# Editing a minibinder against a cupin domain protein

The target is a cupin domain-containing protein from Nocardioidaceae.

Target sequence: MTSRYVDVDVFSTELPRQRIPAEETIDGFPTAGARALAGVGSTEIGIYEISPGMARDVECDEVFVVLSGRGSVEFEDGEVVPLAPGTVVRLHKGDKTIWHISETLRKVYIAG

Starting binder: QPTLEQYLERMKELRRLFRESDDPEEKARYLEQAGAIVLRLAKRPEGAKNFDVMQEIFDIFEEIDREFNQ

All structures and effects on binding described here are computed, and none has been tested in the laboratory.

## Round 1: tyrosine in place of Val38, phenylalanine in place of Arg44, asparagine in place of Ala48

Q: Binder Val38 rests on target Ala34, Arg44 grazes target Val58 and Cys60, and Ala48 meets target Gly39 and Ser42. How do these edits fare?

A: They are predicted to be deleterious, so the starting binder remains the template, the best design so far. No reliable pose emerges, perhaps because of crowding.

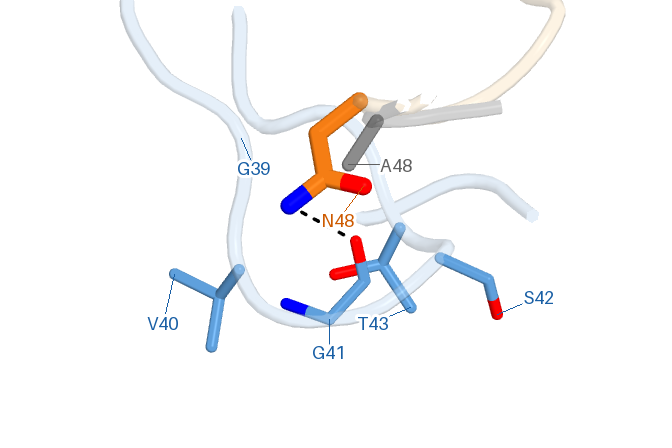
Asparagine replaces Ala48 near target Gly39 and Ser42, with old side chains gray, new ones orange and target residues blue. In every panel, a dashed line is a polar contact in that particular model; a bond that most other predictions lack is treated as absent in the text.

## Round 2: leucine in place of Phe51, tyrosine in place of Phe58 and Asp65

Q: In the binder's third helix, Phe51 covers target Ala36 through Gly39, Phe58 covers target Ala34 through Ala36, and Asp65 meets target Pro16. What follows?

A: The set is predicted to be neutral and is not kept. Leu51 loses target Gly39 and Tyr58 loses target Ala34, while Tyr65 retains target Pro16. New hydrogen bonds and a salt bridge elsewhere may compensate.

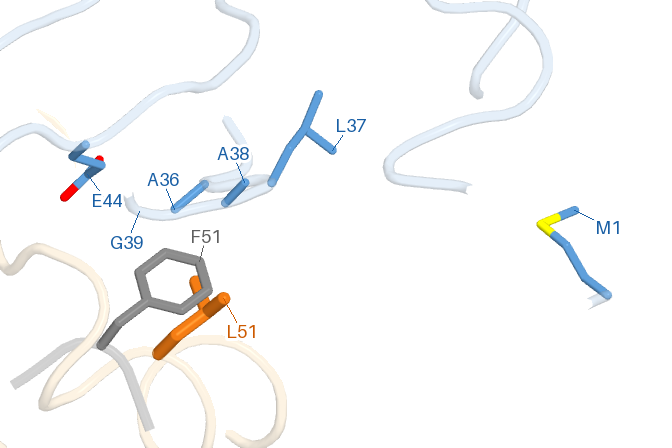
Leucine replaces Phe51 beside target Ala36 through Gly39.

## Round 3: valine in place of Glu62, histidine in place of Asn69

Q: Binder Glu62 forms a salt bridge with target Arg35, while Asn69 has no lasting partner. Does replacing them help?

A: The pair is predicted to be beneficial and enters the template. Neither new residue steadily touches the target, so contacts leave the gain unexplained. That salt bridge appears dispensable.

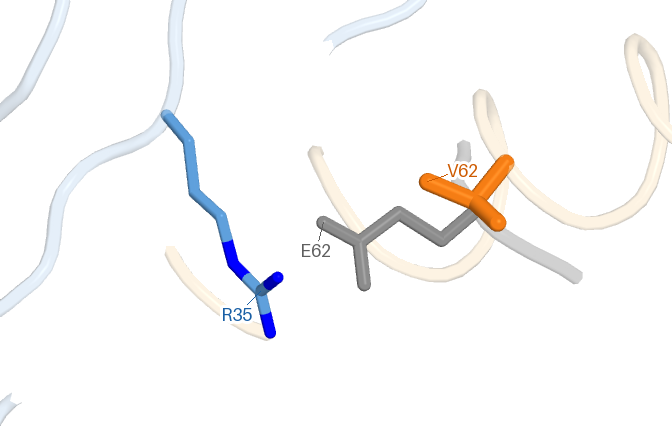
Valine replaces Glu62 near target Arg35.

## Round 4: lysine in place of Arg44, glycine in place of Met54

Q: Binder Arg44 and Met54 both brush target Glu44, and Arg44 also grazes target Cys60. What is the effect?

A: It is predicted to be deleterious, and the template stands. Lys44 still brushes target Glu44, but Gly54 loses contact. Glycine's flexibility may also loosen the third helix.

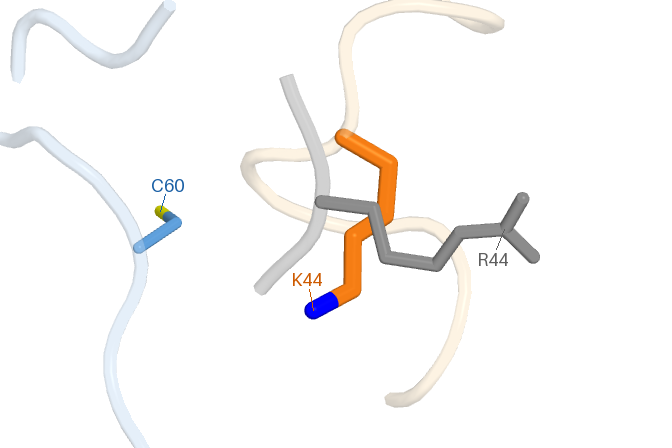
Lysine replaces Arg44 near target Cys60.

## Round 5: histidine in place of Arg44, tyrosine in place of Phe58

Q: Binder Arg44, in a loop, skims target Glu44 and Cys60, while Phe58 lies against target Ala34 and Arg35. What happens?

A: These edits are predicted to be beneficial, and both are kept. His44 skims only target Glu44, and Tyr58 retains target Arg35. The gain may be indirect: binder Lys43 now reaches target Cys60 and Ala111 and pairs with target Glu62.

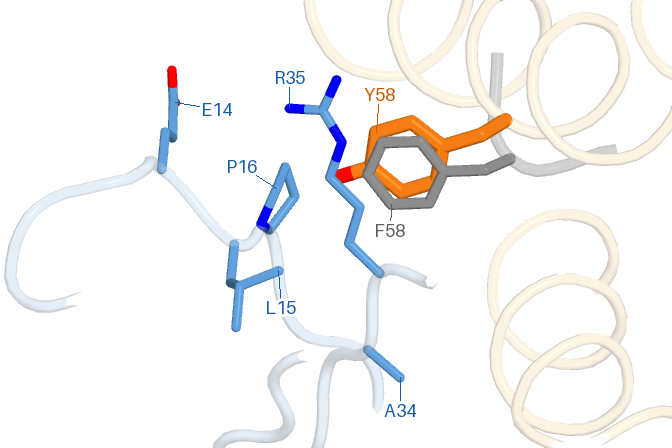
Tyrosine replaces Phe58 near target Ala34 and Arg35.

## Round 6: histidine in place of Leu31, lysine in place of Phe51

Q: Binder Leu31, in the second helix, contacts target Gln18, and Phe51 covers target Ala36 through Ala38. How do polar replacements fare?

A: They are predicted to be strongly deleterious and are dropped. The binder has no dependable placement, possibly because charged lysine suits this nonpolar strand poorly.

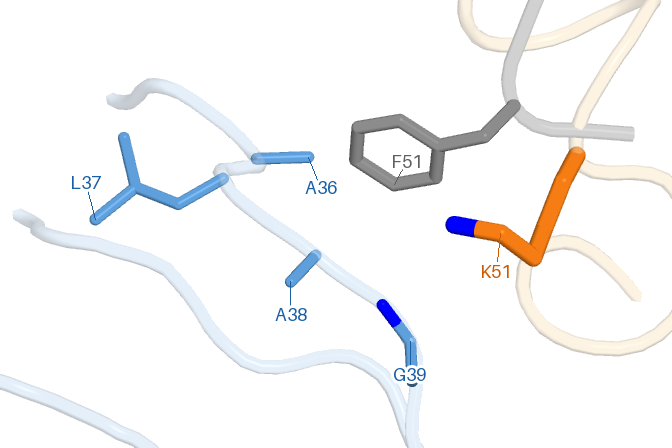
Lysine replaces Phe51 beside target Ala36 through Gly39.

## Round 7: glycine in place of Ala48, glutamate in place of Lys49

Q: Binder loop residues Ala48 and Lys49 lean on target Ser42, and Ala48 also on target Thr43. What changes?

A: The pair is predicted to be deleterious, leaving the template unchanged. Glu49 gains a backbone hydrogen bond with target Gly41, but Gly48 only skims the target, and binder Lys43 loses its hydrogen bond to target Glu44. A looser loop could be responsible.

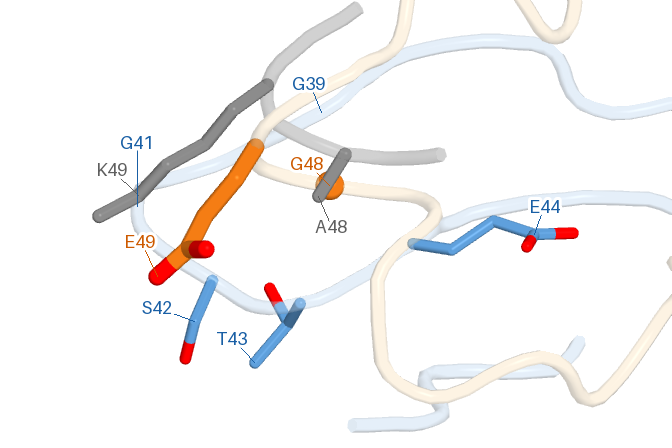
Glycine and glutamate replace Ala48 and Lys49 near target Gly41 through Glu44.

## Round 8: tryptophan in place of Leu39, leucine in place of Phe51

Q: Binder Leu39 sits on target Ala32 and Gly33, and Phe51 on target Ala36 through Ala38. What results?

A: The combination is predicted to be strongly deleterious and is discarded. No convincing pose forms. Since Leu51 was tolerated in round 2, tryptophan's bulk is the likelier cause.

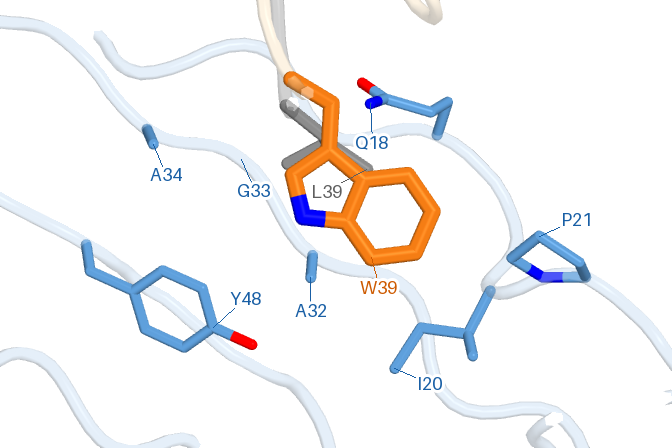
Tryptophan replaces Leu39 near target Ala32 and Gly33.

## Round 9: alanine in place of Leu31, leucine in place of Phe51

Q: Binder Leu31 meets target Gln18, and Phe51 spans target Ala36 through Ala38. What do smaller side chains do?

A: They are predicted to be beneficial and join the template. Ala31 just grazes target Gln18, Leu51 keeps target Ala38, and binder Ala48 gains target Glu44. Less bulk may let the binder settle better.

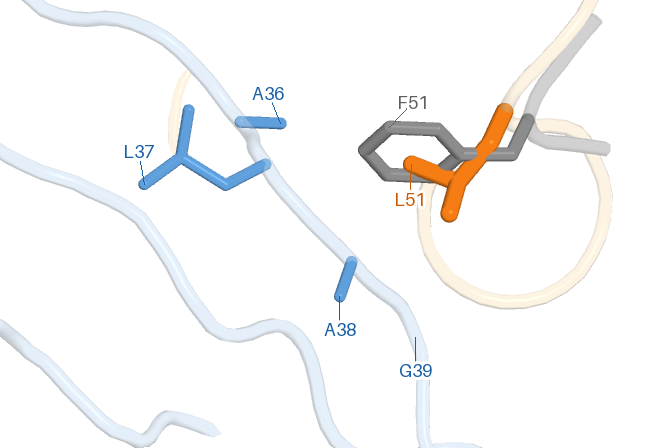
Leucine replaces Phe51 beside target Ala36 through Gly39.

## Round 10: glutamine in place of Phe61 and Phe68

Q: Binder Phe61 contacts target Pro16 and Gln18, while Phe68 has no regular partner. Do these rings matter?

A: Their replacement is predicted to be neutral and is not adopted. Gln61 retains target Pro16, and Gln68 brushes target Gln18. New hydrogen bonds from binder Gln55 and Tyr58 to the backbone of target Ala36 may offset lost packing around target Ser42.

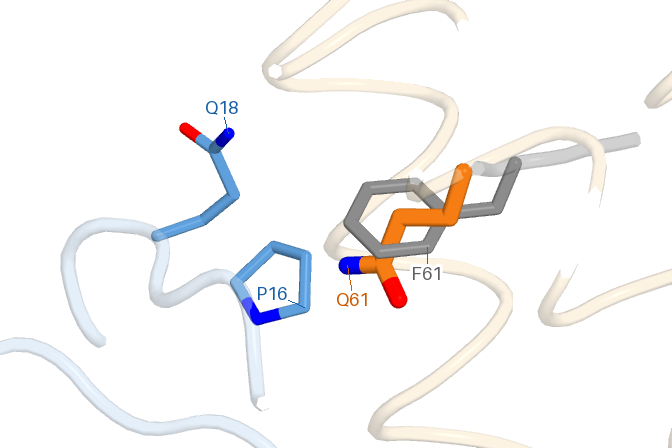
Glutamine replaces Phe61 near target Pro16 and Gln18.

## Round 11: valine in place of Ala28, arginine in place of His44

Q: Binder Ala28 makes no persistent target contact, and His44 skims target Glu44. What is the outcome?

A: The pair is predicted to be strongly deleterious, so the template holds. Contacts hardly change and offer no explanation. Branched valine might strain the second helix.

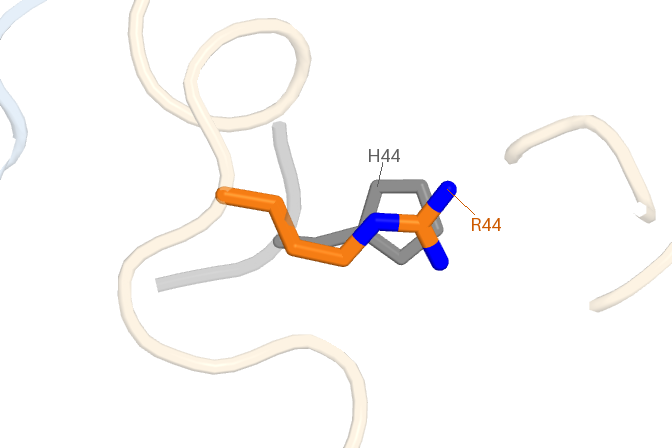
Arginine replaces His44, with no target residue close enough to show.

## Round 12: phenylalanine in place of Leu41, glycine in place of Ala42

Q: Late in the binder's second helix, Leu41 grazes target Glu44, and Ala42 grazes target Ala34, Glu44 and Tyr109. How do these edits fare?

A: Predicted to be strongly deleterious, they are dropped. The pose becomes uncertain, perhaps because the ring crowds its neighbors or glycine weakens the helix.

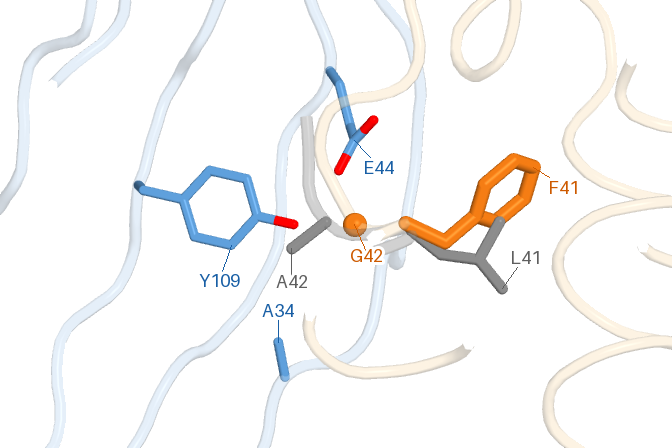
Phenylalanine and glycine replace Leu41 and Ala42 near target Ala34, Glu44 and Tyr109.

## Round 13: serine in place of Gly47, leucine in place of Phe61

Q: Binder Gly47 lightly touches target Glu44 from the loop, and Phe61 meets target Pro16 and Gln18. What follows?

A: The edits are predicted to be deleterious and are not kept. Ser47 hydrogen-bonds to target Glu44, while Leu61 retains only target Pro16 and binder Lys49 loses target Ser42. The loop may need glycine's backbone freedom.

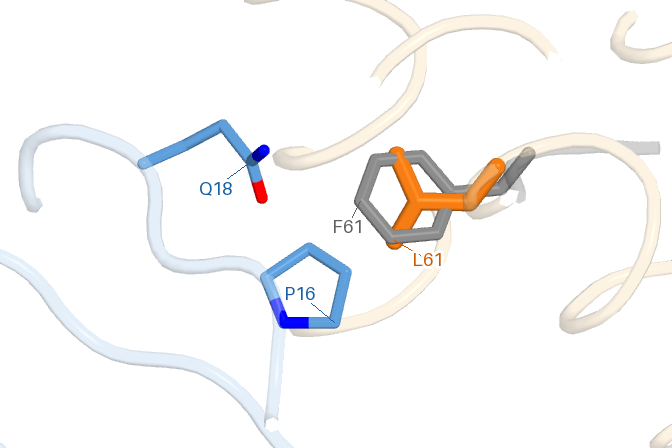
Leucine replaces Phe61 near target Pro16 and Gln18.

## Round 14: histidine in place of Glu32, proline in place of Leu41, tyrosine in place of Phe61

Q: Binder Glu32 brushes target Gln18 and Arg19, Leu41 brushes target Glu44, and Phe61 lies on target Pro16 and Gln18. What happens?

A: This set is predicted to be strongly deleterious and is discarded. No trustworthy pose appears. Proline, which breaks helical hydrogen bonding, is a plausible cause.

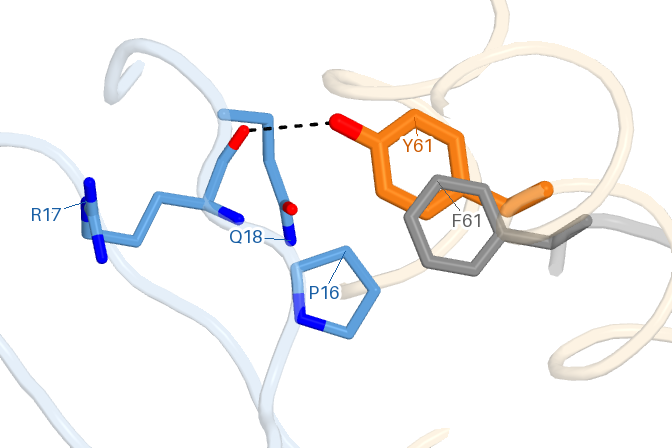
Tyrosine replaces Phe61 near target Pro16 through Gln18.

## Round 15: asparagine in place of Ala31, arginine in place of Met54, glutamine in place of Phe61

Q: Binder Ala31 grazes target Gln18, Met54 grazes target Ala36 and Glu44, and Phe61 contacts target Pro16 and Gln18. What is the effect?

A: The trio is predicted to be strongly beneficial and enters the template. Arg54 forms a salt bridge with target Glu44, Asn31 still grazes target Gln18, and Gln61 retains target Pro16. The binder shifts, and its Lys43 trades target Glu62 for target Glu24 and Asp57. Better charge pairing is a likely reason, though no edit is tested alone.

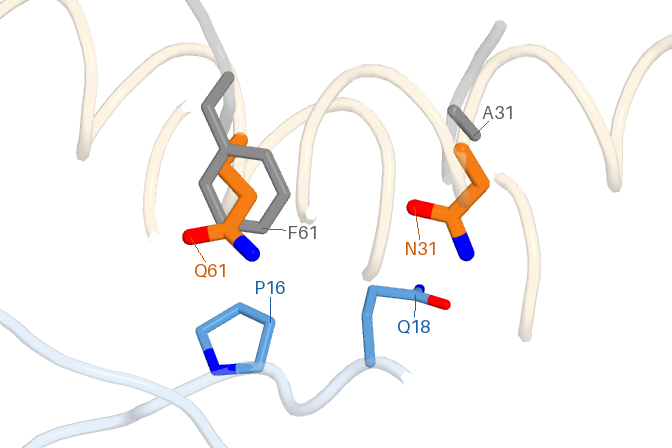
Glutamine and asparagine replace Phe61 and Ala31 near target Pro16 and Gln18.

## Round 16: glutamine in place of Gly35, methionine in place of Arg54

Q: Binder Gly35 skims target Gln18, and Arg54 pairs with target Glu44. What results?

A: The pair is predicted to be strongly deleterious, and the template stays. Gln35 presses against target Gln18, the salt bridge from position 54 disappears, and the pose shifts, returning binder Lys43 to its previous partners. This suggests Arg54 anchors the pose, although Gln35 could also displace it.

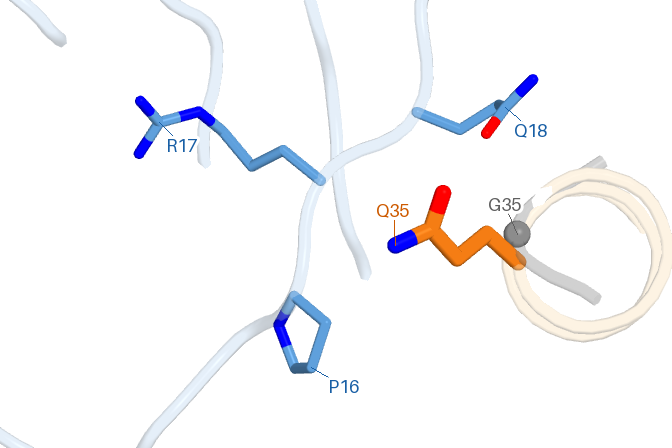
Glutamine replaces Gly35 near target Pro16 through Gln18.

## Round 17: tyrosine in place of Val38 and Gly47

Q: Binder Val38 brushes target Ala34, and Gly47 makes a backbone hydrogen bond with target Glu44. How do rings fare here?

A: They are predicted to be strongly deleterious and are dropped. As with Tyr38 in round 1, no reliable pose emerges. Either site may lack room.

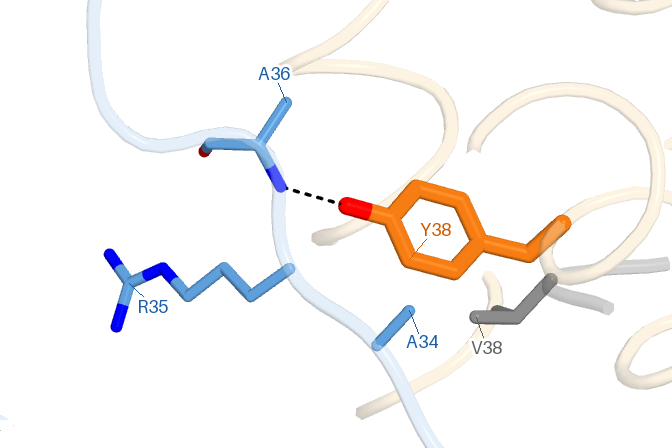
Tyrosine replaces Val38 near target Ala34 through Ala36.

## Round 18: methionine in place of Val38 and Gln61

Q: Binder Val38 grazes target Ala34, and Gln61 rests on target Pro16. What changes?

A: The edits are predicted to be strongly deleterious and are not adopted. Both contacts persist, but binder Gln55 and Tyr58 lose their hydrogen bonds to target Ala36, and Leu39 loses target Gly33. The longer Met38 may nudge the helices off this strand.

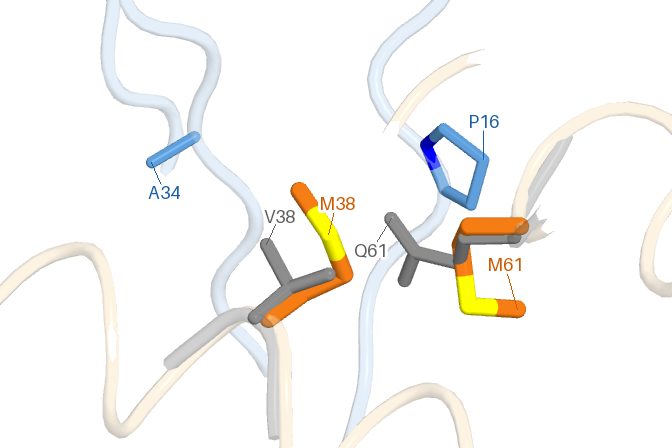
Methionines replace Gln61 and Val38 near target Pro16 and Ala34.

## Round 19: tyrosine in place of Leu39 and Asp59

Q: Binder Leu39 sits on target Ala32 and Gly33, and Asp59 forms a salt bridge with target Arg35. What is the outcome?

A: The pair is predicted to be deleterious, so the template stands. Tyr39 reaches target Ile20 and Pro21 and hydrogen-bonds to target Glu24, but Tyr59 loses contact. The lost salt bridge, or the bulk at position 39, may outweigh those gains.

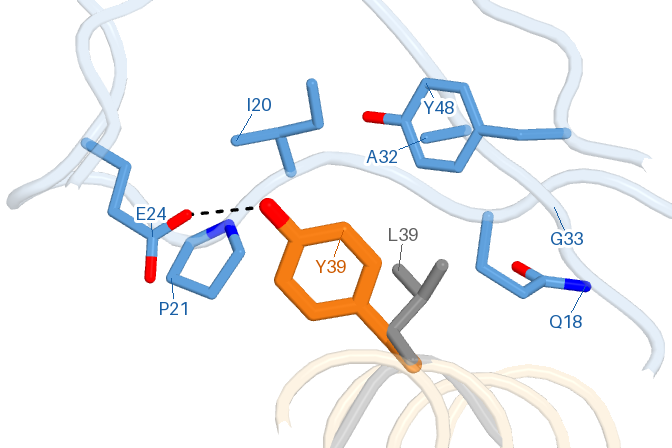
Tyrosine replaces Leu39 near target Ile20, Pro21, Glu24 and Ala32.

## What this target wants

The best design is the template from round 15, with a confidently modeled interface and a large predicted improvement over the start. It carries Asn31, His44, Leu51, Arg54, Tyr58, Gln61, Val62 and His69.

Final binder: QPTLEQYLERMKELRRLFRESDDPEEKARYNEQAGAIVLRLAKHPEGAKNLDVRQEIYDIQVEIDREFHQ

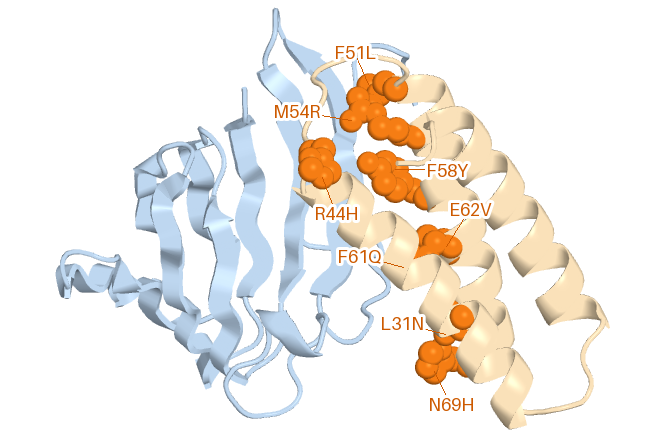
The final complex shows the target in pale blue, the binder in pale orange and side chains that differ from the start as orange spheres.

The predictions favor matched charges: binder Lys43 with target Glu24 and Asp57, Arg54 with target Glu44, Asp59 with target Arg35, and Arg66 with target Glu14.

Along the target's strand, they favor moderately sized nonpolar side chains, with binder Leu39 on target Ala32 and Gly33, and Leu51 on target Ala36 through Ala38. Binder Gln55 and Tyr58 supply hydrogen bonds to the backbone of target Ala36, and Gln61 and Val62 cover target Pro16. In the binder's loop, Pro45 fits against target Cys60 and Ala111, while Glu46 and Gly47 make backbone hydrogen bonds with target Glu44.

The predictions disfavor larger side chains at binder positions 38, 39 and 47, lysine at 51, and glycine or proline introduced into the helices. Because every round combines edits, these preferences for individual positions remain inferences.